User: The target is a DUF2284 domain-containing protein from Terrisporobacter.

Target sequence: MSELSYLNNSYVTEVFYKKIKVEDIIEDYIDVNTFLECCKQCPNYDTRWSCPPYDFDVIEYWKNYRYLHVLGYKFIFEEDVVLKTYDEEELNLFIKELFRKQMEFFYDKTKYLEEKYEDSISLAWGKCYKCDECTRKQSKKCRYENDLRYSIESLGGNVDKLSKDLFNIELKWAQRGKLPQYYFNSIGLLTKEDITITKDEF

Starting minibinder: NIISPDIREKMIQGIEQMKEFLREDGKEELEEVQMTKEEVEKLEDKTIIKLFFKLAKELGIQAEPPFSSGFFQHFQIN

Predicted starting complex, target first:
Amino acid sequence: MSELSYLNNSYVTEVFYKKIKVEDIIEDYIDVNTFLECCKQCPNYDTRWSCPPYDFDVIEYWKNYRYLHVLGYKFIFEEDVVLKTYDEEELNLFIKELFRKQMEFFYDKTKYLEEKYEDSISLAWGKCYKCDECTRKQSKKCRYENDLRYSIESLGGNVDKLSKDLFNIELKWAQRGKLPQYYFNSIGLLTKEDITITKDEF
Amino acid sequence: NIISPDIREKMIQGIEQMKEFLREDGKEELEEVQMTKEEVEKLEDKTIIKLFFKLAKELGIQAEPPFSSGFFQHFQIN
């Protein structure tokens, strides 16, 4: 547990929602060549089942659905804690624990949404975290194939551009020993029907 | 011309920021750190991608592609 755990009382959360057509995602937010070339150099390439390369076409995966529902969560820190400089190791422990709790919350949220809305699939925030060592490193099947989820970015989506265009939120660069003004983390729900997720479901 | 211009620009921004972190760590003698911004801006797209991930490895972080939220928000150690 971080010595900085008191910072858990120093932020508030704002929630954002937009529905966008998958055809617009494909046209405006996926550059296939950029995606393929960047992923080849990423250390996660061919080491996680939730990361490239895939045995399917990313664009065809998107085309199985008609709408992407983007749910964004903005964690806004109080001004006084943003102005301070912290011990880098202690701050990193705090951030790691904060994001672990966010991953658990997001997992529960995405399961709820998938159960409520037929023919939907969620897109996770970040990489798969279910195993300490992904079986892909050993060329073995995923232990949790039915729970395997991709993310907007692992399917080639430009989350930075989406955040700017949908919500007018610019992602902040990390700084050593300092909290940003906010973090912004997004999950998705792909649907075939033109549904609307209500505010109570965020 | 392999990557989109906006992603190329963000990778260059990330390269410059990681060079500064490496200088703070006392690794200013690395050839990659000594390269000027102007020299970086003239590199081919494939070389920019490789440089970006090489600098991240020198810092001990698991960098993600520039279209990921992890690229901007978190400086992960190990």

All structures and outcomes here are computed, not measured.

What do the binder replacements Gln17Arg, Ile49Ala and Phe67Asn do?

Reply: They are predicted to be harmless, and the starting design stays. Arg17 adds a hydrogen bond to the target's Ala174 backbone, while little Ala49 loses target Glu37 and Cys38. Asn67 gives up packing against target Phe35 and Cys38 but bonds to the Glu153 and Gly157 backbones, so gains may offset losses.

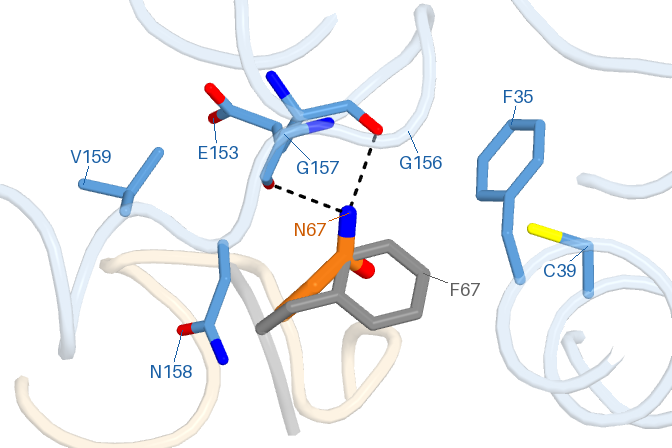
Phe67Asn near target Phe35, Glu153 and Gly157, with the old side chain gray, the new one orange and target residues blue. Throughout, dashed lines are the polar contacts of just the one model drawn; some don't hold up in repeat predictions, and the text doesn't count them.

User: What about Phe21Leu, Lys50Arg and Ser68Arg?

Reply: This step is predicted to be harmful and is dropped. Leu21 still lies against target Arg176, and position 50 still only grazes target Gln41. Long Arg68 leaves target Glu153 for Gly126 and Tyr129. The binder shifts and loses its Glu24 salt bridge to Arg176, perhaps in accommodating that bulk.

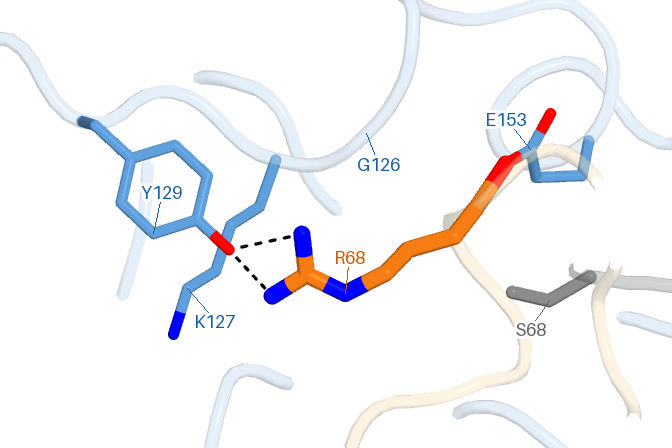
Ser68Arg near target Gly126, Tyr129 and Glu153, with the old binder overlaid on the new pose.

User: And Phe72Tyr with Gln73His?

Reply: The pair is predicted to be harmless but is not adopted. Tyr72 preserves the ring's packing on target Asp160, Leu171 and Trp173, adding Lys172. His73 trades hydrogen bonds with target Phe184 and Asn185 for contact with Phe99, suggesting those bonds are replaceable.

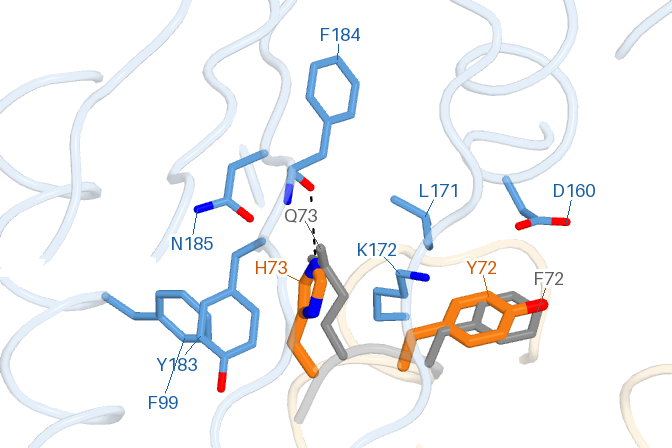
Phe72Tyr and Gln73His among target Phe99, Leu171, Lys172, Phe184 and Asn185.

User: How do Ile49Met, Phe67Ser and Gln73Ile fare?

Reply: The prediction is harmful, so they are discarded. Met49 retains only target Glu37, and Ser67 only Glu153. Nonpolar Ile73 cannot make glutamine's side-chain hydrogen bonds and rests on target Trp173 instead. The pose shifts, possibly because several footholds weaken at once.

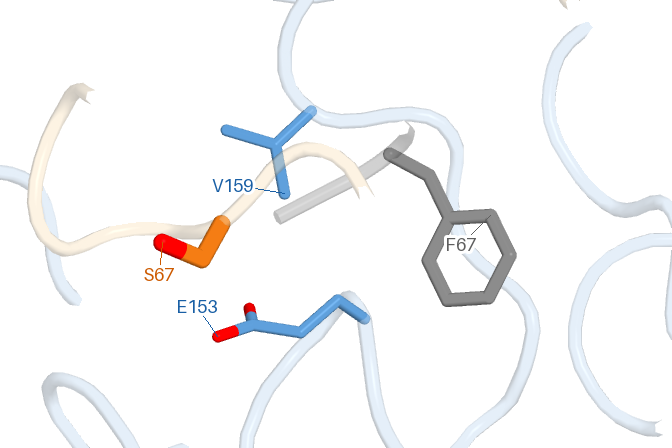
Phe67Ser beside target Glu153 and Val159, with the old binder overlaid on the new pose.

User: What happens with Ile2Tyr, Asp25Glu and Phe72Tyr?

Reply: They are predicted to be harmful, leaving the starting design in place. Tyr2 loses isoleucine's packing on target Glu37 and only brushes Asp31, Asn33 and Thr34. Glu25 keeps the salt bridge to target Arg176, and Tyr72 keeps its contacts, making position 2 a plausible but unproven cause.

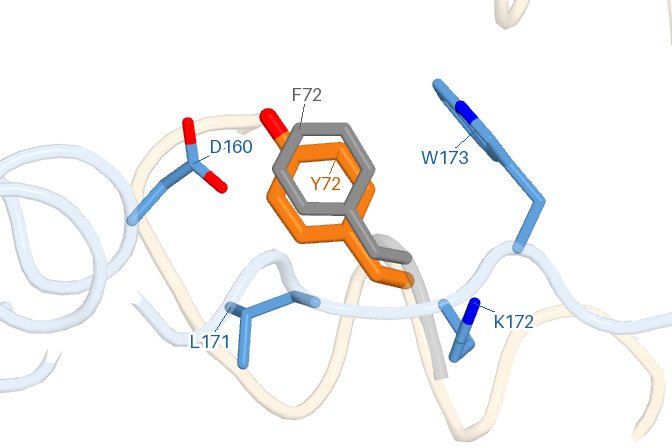
Phe72Tyr against target Asp160, Leu171 and Trp173.

User: And Phe21Val, Lys46Thr and Glu64Phe?

Reply: These are predicted to be harmful and are set aside. Val21 still touches target Arg176. Thr46 loses a faint contact with target Glu37, and Phe64 removes a like charge near target Glu153 without finding a partner. The binder adopts a different pose, which these contacts do not readily explain.

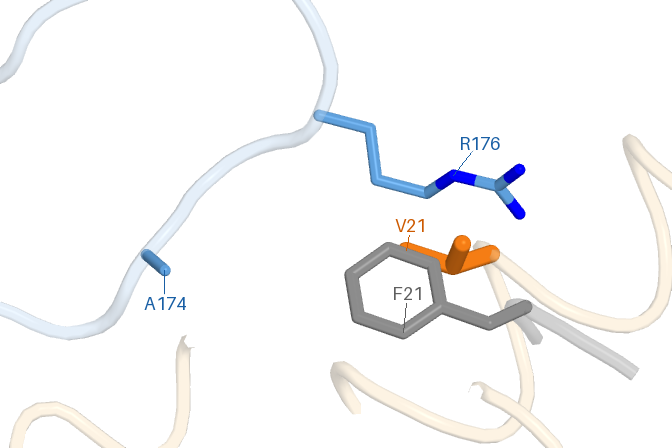
Phe21Val near target Ala174 and Arg176.

User: What about Ile3Leu, Glu24Leu and Phe71Val?

Reply: The step is predicted to be harmless, though it is not carried forward. Leu3 only skims target Thr34 and Cys38, Leu24 forfeits the salt bridge to target Arg176, and Val71 no longer reaches target Trp173. Other binder residues also engage Arg176 and Trp173, which may cushion the losses.

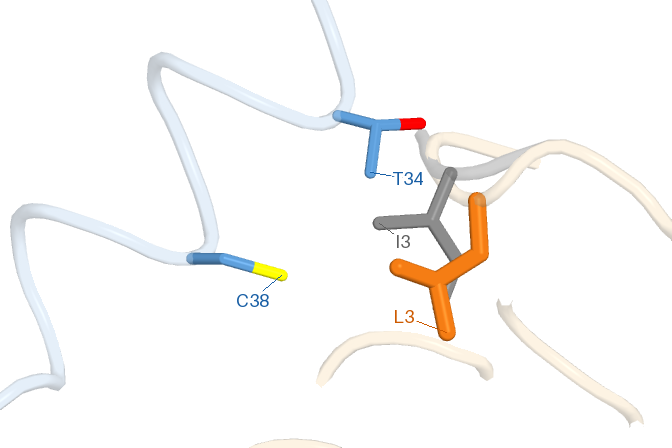
Ile3Leu beside target Thr34 and Cys38.

User: How about Gln17Ile, Gln62Glu and Ile77Arg?

Reply: Together they are predicted to be helpful, and they give the best design so far. Ile17 offers target Trp173 a nonpolar surface. Previously unengaged, position 62 now forms salt bridges with target Arg48 and Lys127. Arg77 exchanges packing on target Asn92 for a salt bridge to Glu88, despite nearby Arg176. Matching charges in two loops probably contributes.

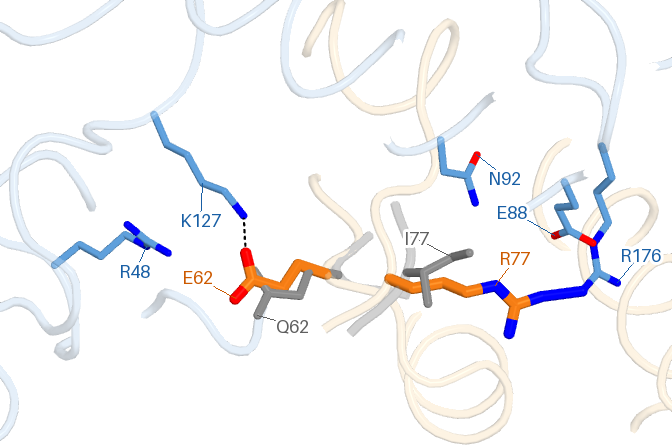
Ile77Arg and Gln62Glu with target Arg48, Glu88, Asn92, Lys127 and Arg176.

User: What do Phe72Arg and Gln76Arg do on that background?

Reply: They are predicted to be helpful, and both are kept. Arg72 preserves packing on target Leu171 and Trp173 and the backbone bond to Ala174. Its charged tip adds salt bridges to Asp160 and Glu170, and it bonds to the Leu171 backbone. Arginine seems suited to this partly greasy, partly acidic site. Arg76 may also contribute: where glutamine had no steady partner, it hydrogen-bonds to target Tyr129, albeit near positive Lys127.

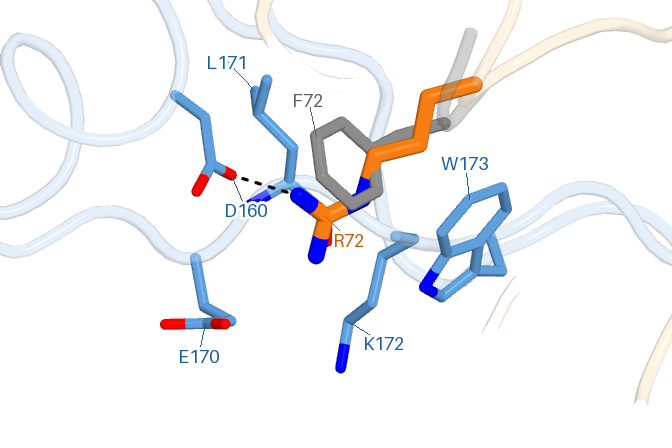
Phe72Arg among target Asp160, Glu170, Leu171 and Trp173.

User: And Gln13Glu, Phe21Trp and Ser68Asn?

Reply: This combination is predicted to be helpful and becomes the best design so far. Glu13 maintains the hydrogen bond and packing with target Trp173. The broader Trp21 ring covers target Gln175 as well as Arg176. Asn68 loses serine's bond to target Glu153, but binder Ser69 takes up that partner, while binder Phe67 releases target Glu153, Asn158 and Val159. Either the larger ring or the rearranged contacts could explain the gain.

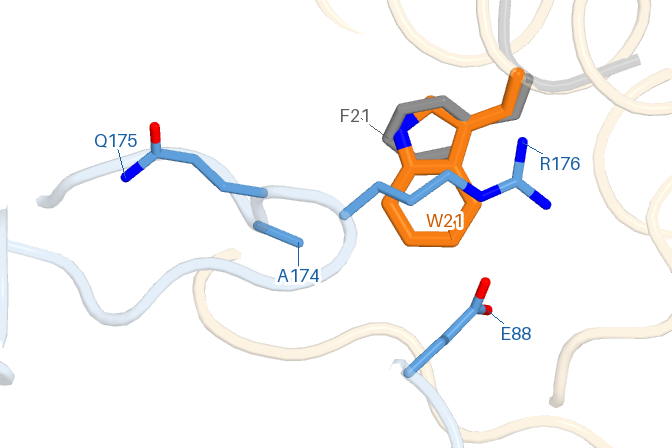
Phe21Trp beside target Gln175 and Arg176.

User: What about Met11Ile, Glu44Asp and Phe53Tyr?

Reply: They are predicted to be harmless and are left out. Shorter Ile11 scarcely reaches target Cys38, and position 44 remains unengaged. Tyr53 keeps the packing on target Gln41, Cys42 and Pro43 and adds a hydrogen bond to the Cys38 backbone, with no net benefit.

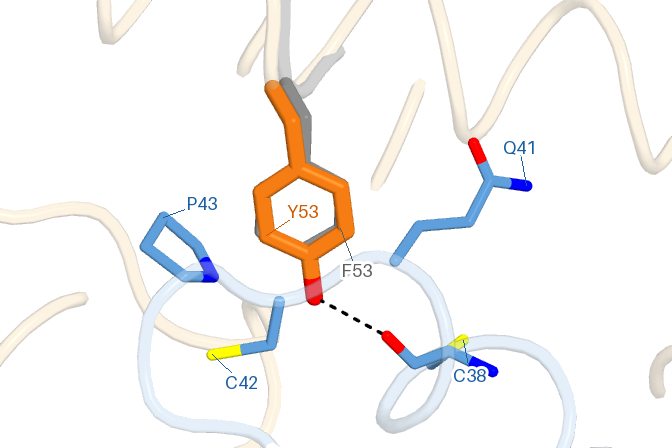
Phe53Tyr against target Cys38, Gln41, Cys42 and Pro43.

User: And Ala63Pro with Asn68Ser?

Reply: The pair is predicted to be harmful, so neither stays. Pro63 settles against target Pro43, which alanine only grazed, and Ser68 regains its bond to target Glu153. However, binder Phe53, Glu64 and Pro65 lose contacts with target Pro43, Cys42 and Cys38, respectively. Rigid proline or the restored serine may unsettle the loop.

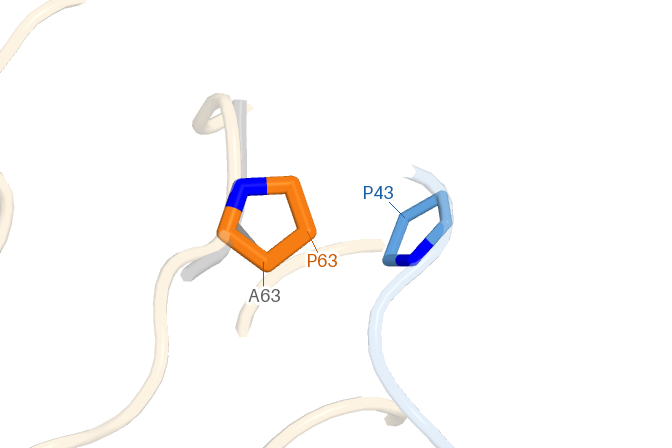
Ala63Pro next to target Pro43.

User: How do Phe53Tyr, Asn68Ser and Arg77Glu fare?

Reply: Their predicted effect is harmful, and they are dropped. Tyr53 again bonds to the target's Cys38 backbone, and Ser68 rests against Glu153. Reversing the charge at 77 removes the salt bridge to target Glu88. Since Tyr53 was tolerated earlier, suspicion falls on the other replacements.

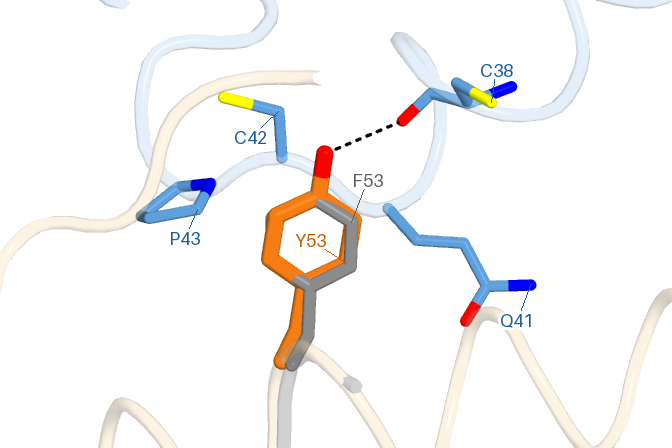
Phe53Tyr near target Cys38, Gln41, Cys42 and Pro43.

User: What about Ile3Leu, Phe53Tyr and Glu58Asp?

Reply: This step is predicted to be harmless, and the best design so far stands. Leu3 loosens the packing on target Thr34, though binder Ile2 gains backbone bonds there. Tyr53 repeats its extra hydrogen bond, and position 58 has no lasting target contact before or after.

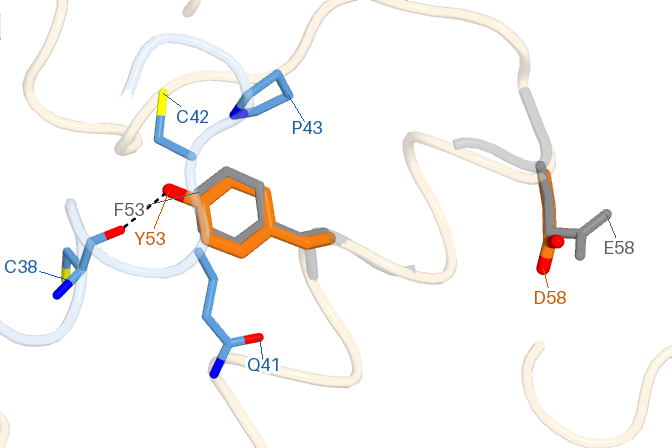
Phe53Tyr and Glu58Asp, with target Cys38, Gln41, Cys42 and Pro43.

User: And Ser4Met, Asn68Ser and Arg72Tyr?

Reply: They are predicted to be harmful and are not kept. Met4 retains the backbone bond to target Thr34 and adds contact with Asp31, while Ser68 bonds to target Glu153. Tyr72 preserves packing but loses the salt bridge to target Asp160 and the bond to Leu171, a likely cost. Every return to Ser68 also coincides with binder Glu64 leaving target Cys42, though that replacement never appears alone.

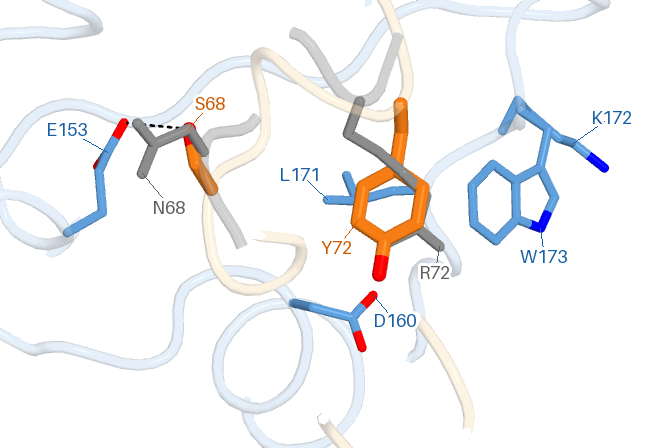
Arg72Tyr and Asn68Ser with target Glu153, Asp160, Leu171 and Trp173.

User: Which design is best overall, and what does this target want?

Reply: The best carries Gln13Glu, Gln17Ile, Phe21Trp, Gln62Glu, Ser68Asn, Phe72Arg, Gln76Arg and Ile77Arg. It is predicted to be far better than the start, with a confidently modelled interface.

Final sequence: NIISPDIREKMIEGIEIMKEWLREDGKEELEEVQMTKEEVEKLEDKTIIKLFFKLAKELGIEAEPPFNSGFRQHFRRN

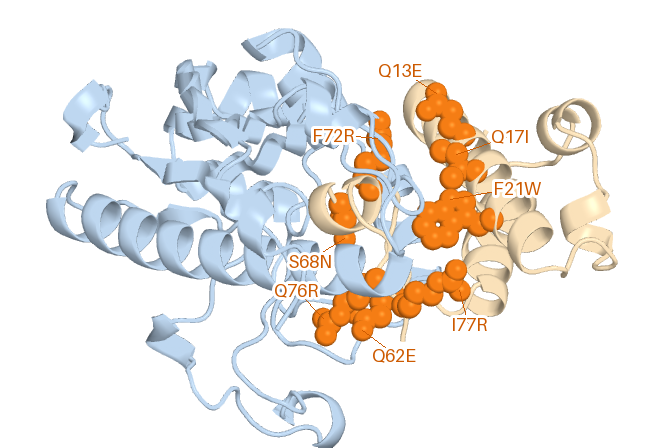
The final complex, with the target pale blue, the binder pale orange and side chains differing from the start as orange spheres.

The predictions favor nonpolar packing supported by matched charges, although the replacements came in groups and individual credit is uncertain. Binder Ile49, Phe53, Pro65 and Phe67 cover the target's Phe35 to Pro43 stretch, with tyrosine tolerated at 53. Glu13, Ile17 and Phe75 gather around target Trp173, while a large aromatic at 21 and acids at 24 and 25 meet target Arg176.

Favored charges are glutamate at 62 facing target Lys127, arginine at 72 facing Asp160, and arginine at 77 facing Glu88. Near target Glu153, the predictions lean toward Asn68 beside a hydrogen-bonding Ser69. They discourage combinations that put arginine or restore serine at 68, remove the positive charge at 72 or 77, or strip contacts from 49, 67 and 73 together.